Biochemist: The target is an archaeal dinitrogenase iron-molybdenum cofactor biosynthesis domain-containing protein, with this sequence: MRVKIAIPVKDNEGLESVISDVFSRAKYFFIGELEKERLVESSIIENEYTSLEYGAGPLVIKMLKDKGVKVVATREIGMGASSLLKSYGIKRIQASEGTTVKELIKLIQREL

The starting nanobody, numbered sequentially along its chain, is: EVQLVESGGGLVQAGGSLRLSCVASGISIEGGLNAWYRQPPGNERDWVATIYKSKIVYADSVKGRFTVSRDNAKNTLYLQMNSLEPEDTATYYCWDGKGKIWGQGTLVTVSS

Structural biologist: All structures and effects on binding here are computed predictions, not laboratory measurements.

Biochemist: What does V to D at position 57, in the nanobody's CDR2, do?

Structural biologist: Predicted affinity decreases sharply. The valine rests against P58, L59 and K62 on a target helix, whereas the mutant cannot be placed reliably. A charge is probably costly on this largely nonpolar patch.

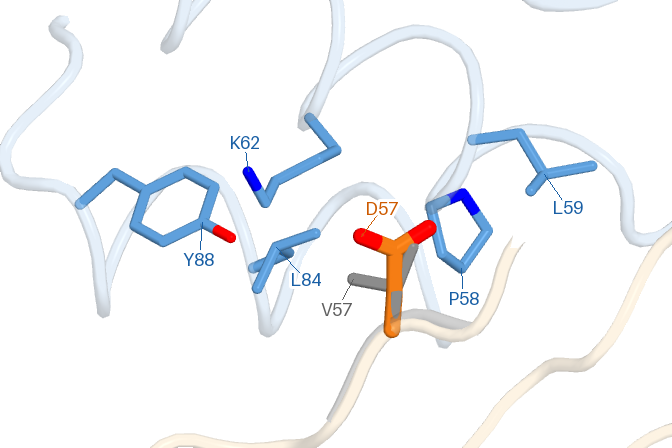
V to D at position 57, overlaid on the earlier pose near target P58, L59 and K62, with the old side chain gray, the new one orange and target residues blue. In every panel, a dashed line is a polar contact in that particular model; a bond that most other predictions lack is treated as absent in the text.

Biochemist: And T to H at position 50, also in CDR2?

Structural biologist: The predicted effect is strongly negative. Threonine fits against target P58 and L59, but histidine yields no trustworthy complex. Its ring may be too bulky.

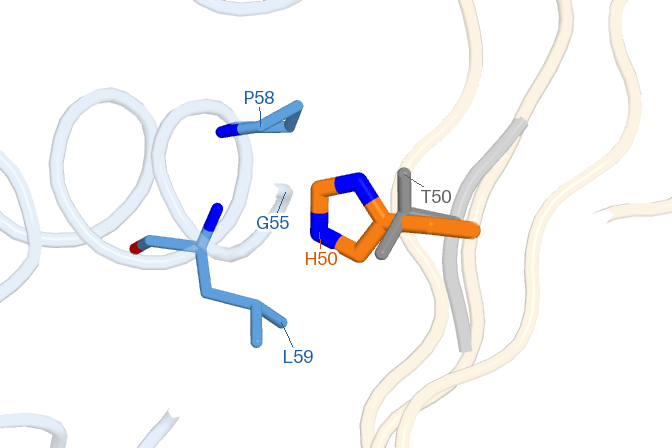
T to H at position 50, overlaid on the earlier pose near target G55, P58 and L59.

Biochemist: What about K to I at position 55 in that loop?

Structural biologist: Predicted affinity increases, and this mutant becomes the current lead. Lysine only grazes target Y49 and L59, while isoleucine settles against L59. That hydrophobic contact seems to outweigh the loss of packing between binder K100 and target E53.

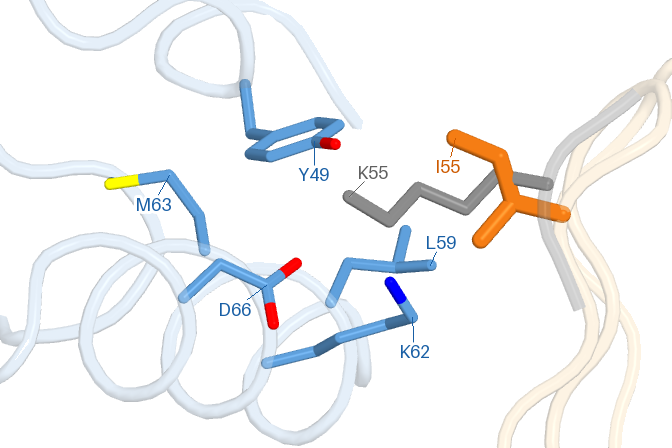
K to I at position 55, near target Y49, L59 and K62.

Biochemist: How does Y to R at position 52, in CDR2, compare with the current lead?

Structural biologist: It is expected to be a much weaker binder. The tyrosine lies against target Y49, L52 and L59, and with arginine no dependable pose emerges. A flexible, charged chain presumably cannot replace a ring among these hydrophobic neighbours.

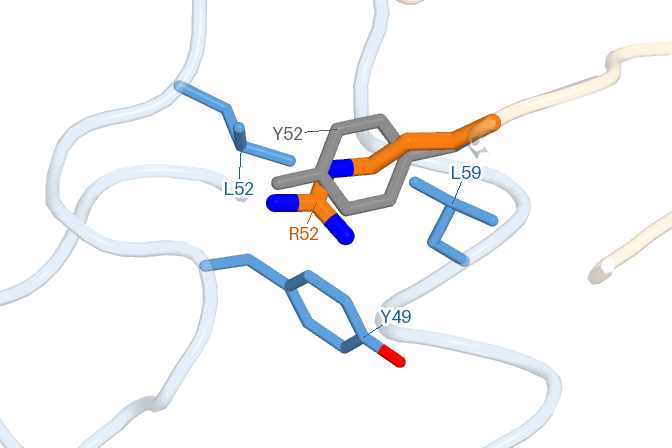
Y to R at position 52, overlaid on the earlier pose near target Y49, L52 and L59.

Biochemist: What happens with I to T at position 56, in CDR2?

Structural biologist: The predicted effect is neutral, so the current lead stays. Isoleucine has no consistent target contact, and threonine merely brushes target K62. Binder T50 trades target P58 for L59. Position 56 appears peripheral.

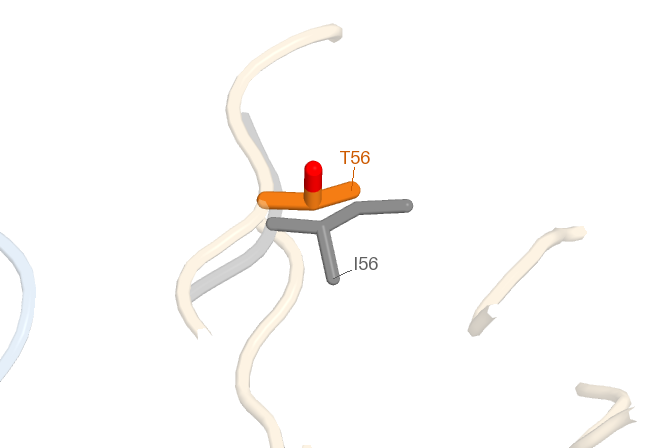
I to T at position 56, with no target residue near enough to draw.

Biochemist: And I to E at position 55?

Structural biologist: Predicted affinity is essentially unchanged, and isoleucine is kept. Glutamate still leans on target L59 and adds a hydrogen bond to target Y49, while binder D60 gains contact with target S87. These gains may offset the lost hydrophobicity.

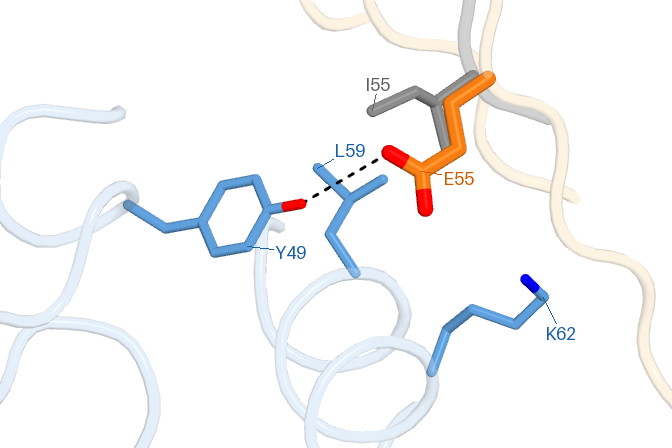
I to E at position 55, near target Y49, L59 and K62.

Biochemist: What does Y to S at position 52 give?

Structural biologist: A large decrease in predicted affinity, with no credible pose. Serine keeps a hydroxyl but is probably too short to cover target Y49, L52 and L59 as tyrosine does.

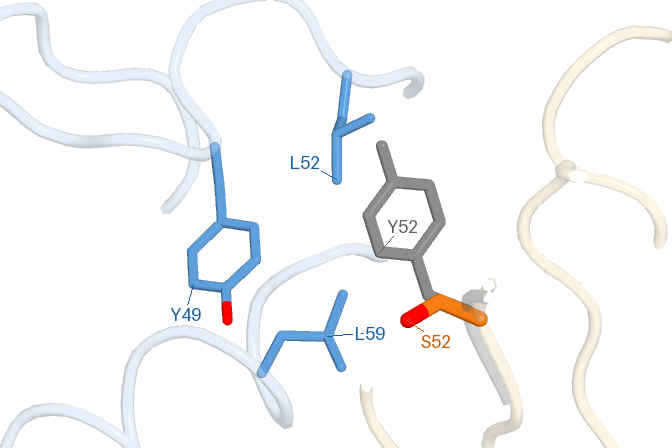
Y to S at position 52, overlaid on the earlier pose near target Y49, L52 and L59.

Biochemist: In CDR3, what about G to D at position 97?

Structural biologist: The predicted effect is strongly positive, making this the current lead. Glycine hardly reaches E53 and Y54 in a target loop. Aspartate packs against target L52 and hydrogen bonds to the backbone of target E53, despite that residue's like charge.

The interface also shifts. Binder Y37 leaves target M79 to meet Y54 and hydrogen bond to the G55 backbone, binder L33 moves from target G55 to L52, and binder W47 loses target G80. The gain plausibly comes from a better grip on the loop.

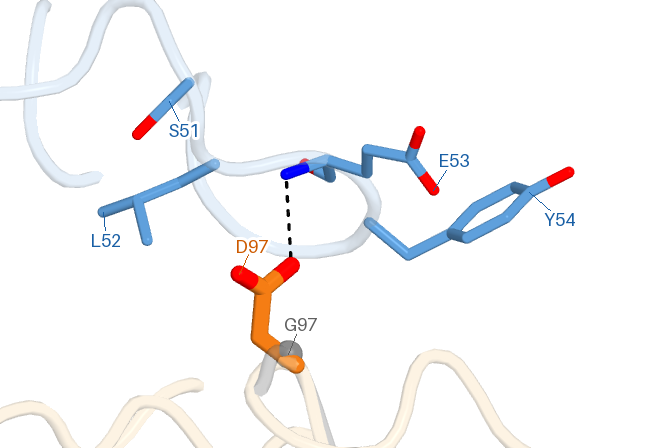
G to D at position 97, with the old binder overlaid on the new pose near target L52, E53 and Y54.

Biochemist: On that background, how does V to S at position 57 fare?

Structural biologist: Predicted affinity decreases greatly. Valine in the current lead contacts target P58 and K62, while serine only skims P58. Together with the aspartate result, this suggests the site needs nonpolar bulk.

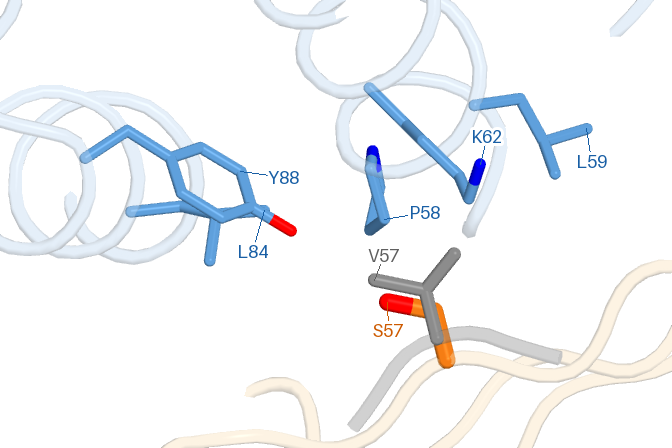
V to S at position 57, near target P58, L59 and K62.

Biochemist: And I to F at position 55?

Structural biologist: This mutant is expected to be a weaker binder. Isoleucine now nestles against target L59 and K62, but phenylalanine makes only glancing contact with L59. Shape seems to matter more here than hydrophobicity alone.

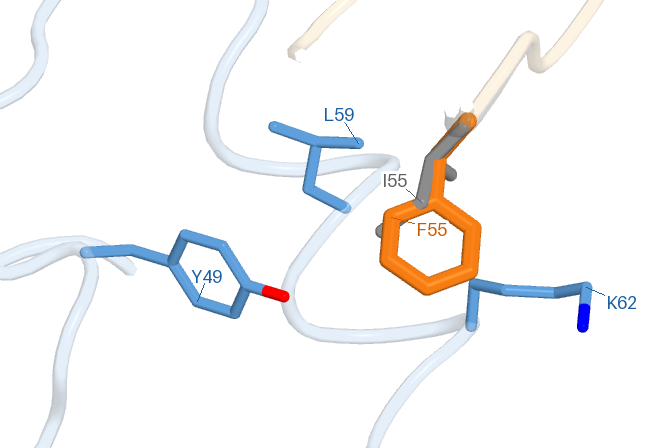
I to F at position 55, near target Y49, L59 and K62.

Biochemist: What about reversing the charge, with D to R at position 97?

Structural biologist: The predicted effect is negative, and large. Arginine touches target L52 and Y54, and hydrogen bonds to the backbone of L52 instead of E53. Binder D60 gains target S87, but binder Y37 loses its hold on target Y54 and G55, and binder L33 loses target L52. The long side chain may unseat the loop, outweighing any relief of repulsion.

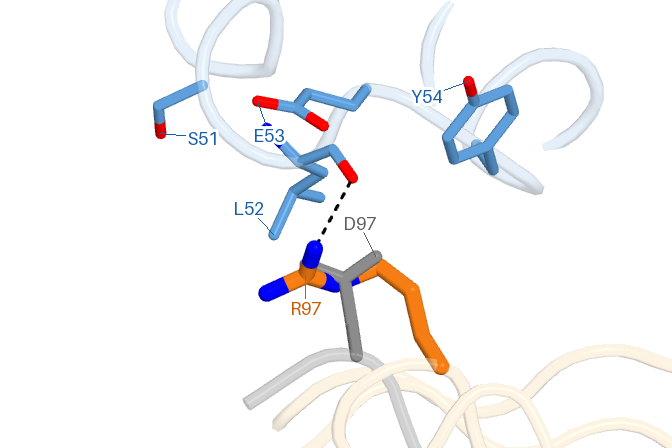
D to R at position 97, near target L52, E53 and Y54.

Biochemist: And D to Y at position 97?

Structural biologist: Predicted affinity decreases steeply. Tyrosine gives up aspartate's contacts and scarcely meets target E53 and Y54. Although binder V57 gains target L84, binder Y37 loses target Y54, and both Y37 and binder T50 lose their hydrogen bonds to the target's G55 backbone. A bulky residue again seems to disturb the fit.

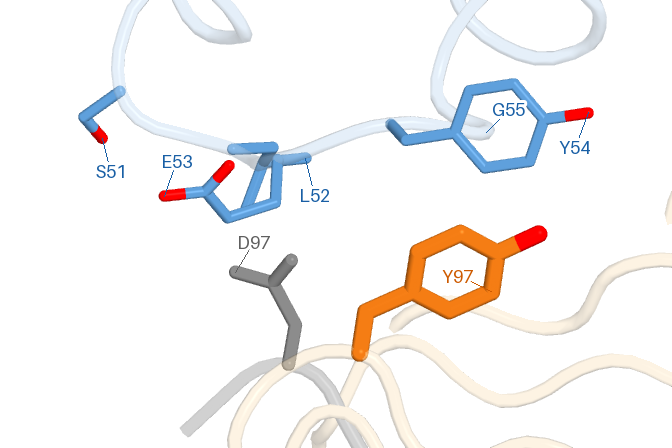
D to Y at position 97, near target L52, E53, Y54 and G55.

Biochemist: In CDR1, what does L to F at position 33 do?

Structural biologist: It is expected to make a far weaker binder. Leucine sits against target L52 and A56, while phenylalanine spreads across L52, Y54, G55 and L59. However, binder T50 loses its packing and hydrogen bond with target G55, and binder Y52 loses target L52. The ring's wider reach apparently comes at its neighbours' expense.

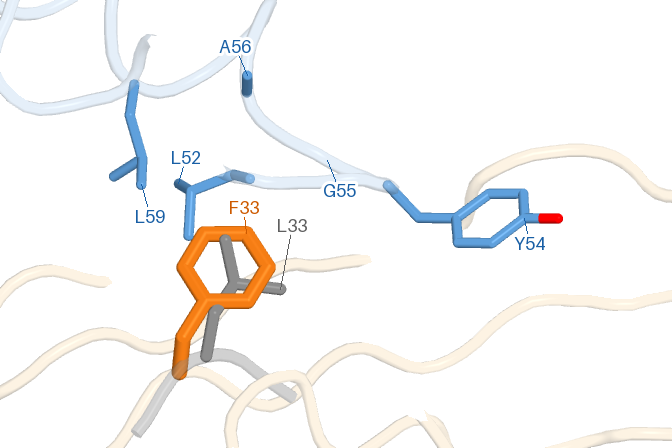
L to F at position 33, near target L52, Y54, G55, A56 and L59.

Biochemist: What about the isomer, L to I at position 33?

Structural biologist: The predicted effect is heavily negative. Isoleucine keeps target L52 but exchanges A56 for L59. Binder T50 again lets go of target G55, and binder W47 loses target L84. With size unchanged, the position of the branch is the likely cause.

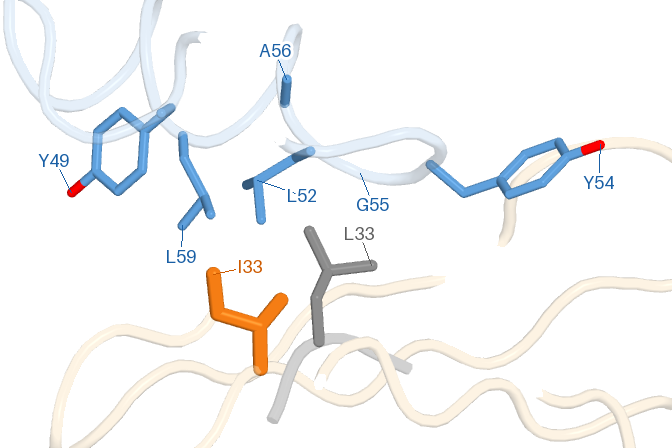
L to I at position 33, near target L52, G55, A56 and L59.

Biochemist: How does Y to I at position 52 do?

Structural biologist: Predicted affinity decreases substantially. Of tyrosine's target partners, isoleucine retains L59 but misses Y49 and L52. Binder L33 also loses target A56, and binder I55 loses target L59. Considering arginine and serine too, I infer that the broad aromatic ring matters.

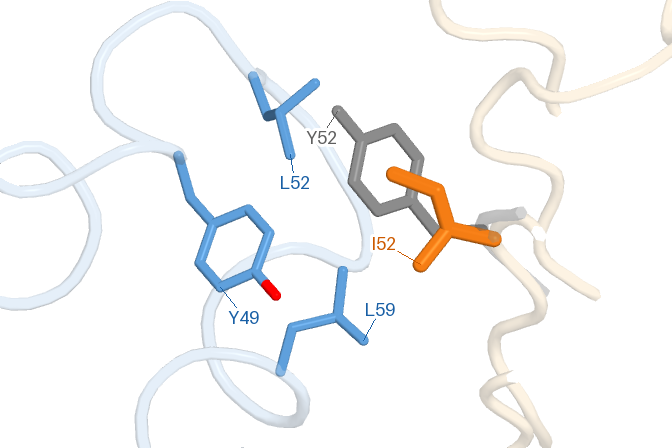
Y to I at position 52, near target Y49, L52 and L59.

Biochemist: And L to V at position 33?

Structural biologist: That mutant is expected to be a much weaker binder. Valine contacts target L52 and L59, without leucine's contact with A56. Binder T50 parts from target G55, and binder Y52 from target L52. A new hydrogen bond from binder Y52 to target E48, and binder W95 packing against target E53, apparently cannot compensate.

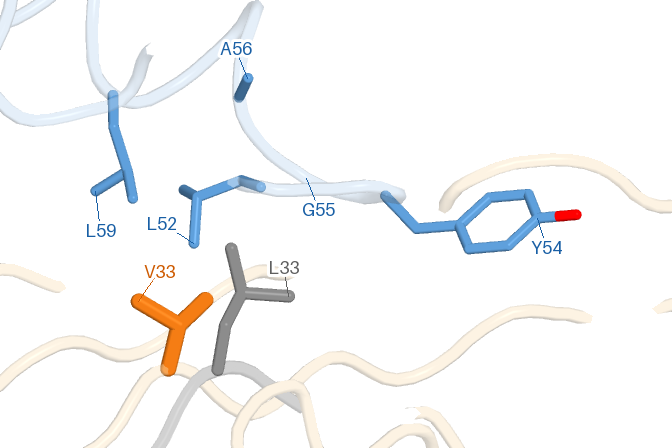
L to V at position 33, near target L52, G55, A56 and L59.

Biochemist: What follows from L to P at position 33?

Structural biologist: A large negative predicted effect. Proline reaches only target L52. Binder W95 gains target E53, but binder Y52 loses target L52. Like every replacement here, proline forfeits target A56 and the hydrogen bond from binder T50 to target G55, suggesting that leucine's exact shape supports this arrangement.

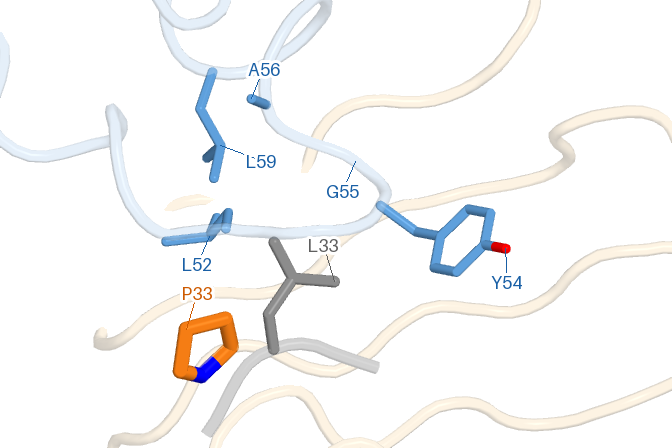
L to P at position 33, near target L52, G55 and A56.

Biochemist: And I to Y at position 55?

Structural biologist: Predicted affinity decreases sharply. Isoleucine's packing against target L59 and K62 dwindles to a faint touch on L59. Rings seem to fit poorly here, though the contacts don't explain why tyrosine fares worse than phenylalanine.

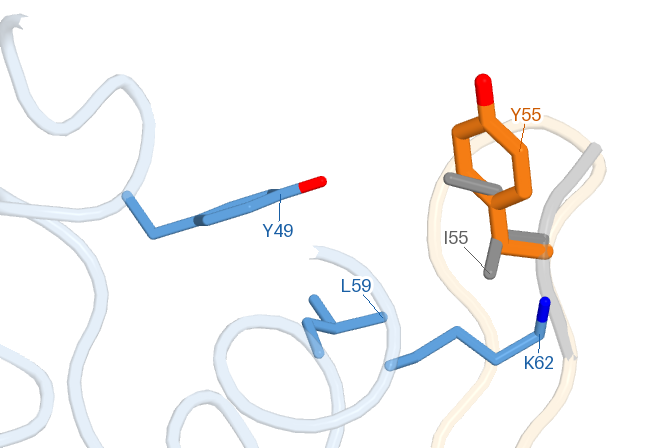
I to Y at position 55, near target Y49, L59 and K62.

Biochemist: Which design comes out best overall?

Structural biologist: The one combining K to I at position 55 with G to D at position 97. It has a confidently modelled interface and is expected to be a much stronger binder than the starting nanobody. Its sequence is: EVQLVESGGGLVQAGGSLRLSCVASGISIEGGLNAWYRQPPGNERDWVATIYKSIIVYADSVKGRFTVSRDNAKNTLYLQMNSLEPEDTATYYCWDDKGKIWGQGTLVTVSS

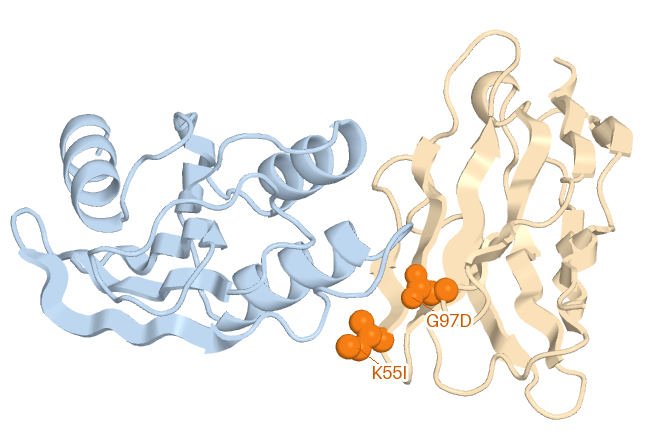
The whole final complex, with the target pale blue, the binder pale orange and the side chains changed from the start as orange spheres.

Biochemist: So what does this target want from a binder?

Structural biologist: The predictions favor close nonpolar packing on the target's helix from A56 to K62, combined with backbone hydrogen bonds to its loop from S51 to G55.

On the binder, they favor leucine at 33, a small residue like threonine at 50, tyrosine at 52, nonpolar valine at 57 and short, acidic aspartate at 97. Position 55 suits isoleucine, with glutamate comparable in the earlier background, and 56 tolerates threonine. Binder Y37, W95, K100 and W102 also hold the loop, while W47 and D60 reach the target's helices, though none of these is varied.

The predictions argue against polar residues at 57, histidine at 50, rings at 55, bulky residues at 97, and replacing L33 or Y52. Extra contacts appear to be a poor trade when they cost the hydrogen bonds from binder Y37 or T50 to the target's G55 backbone.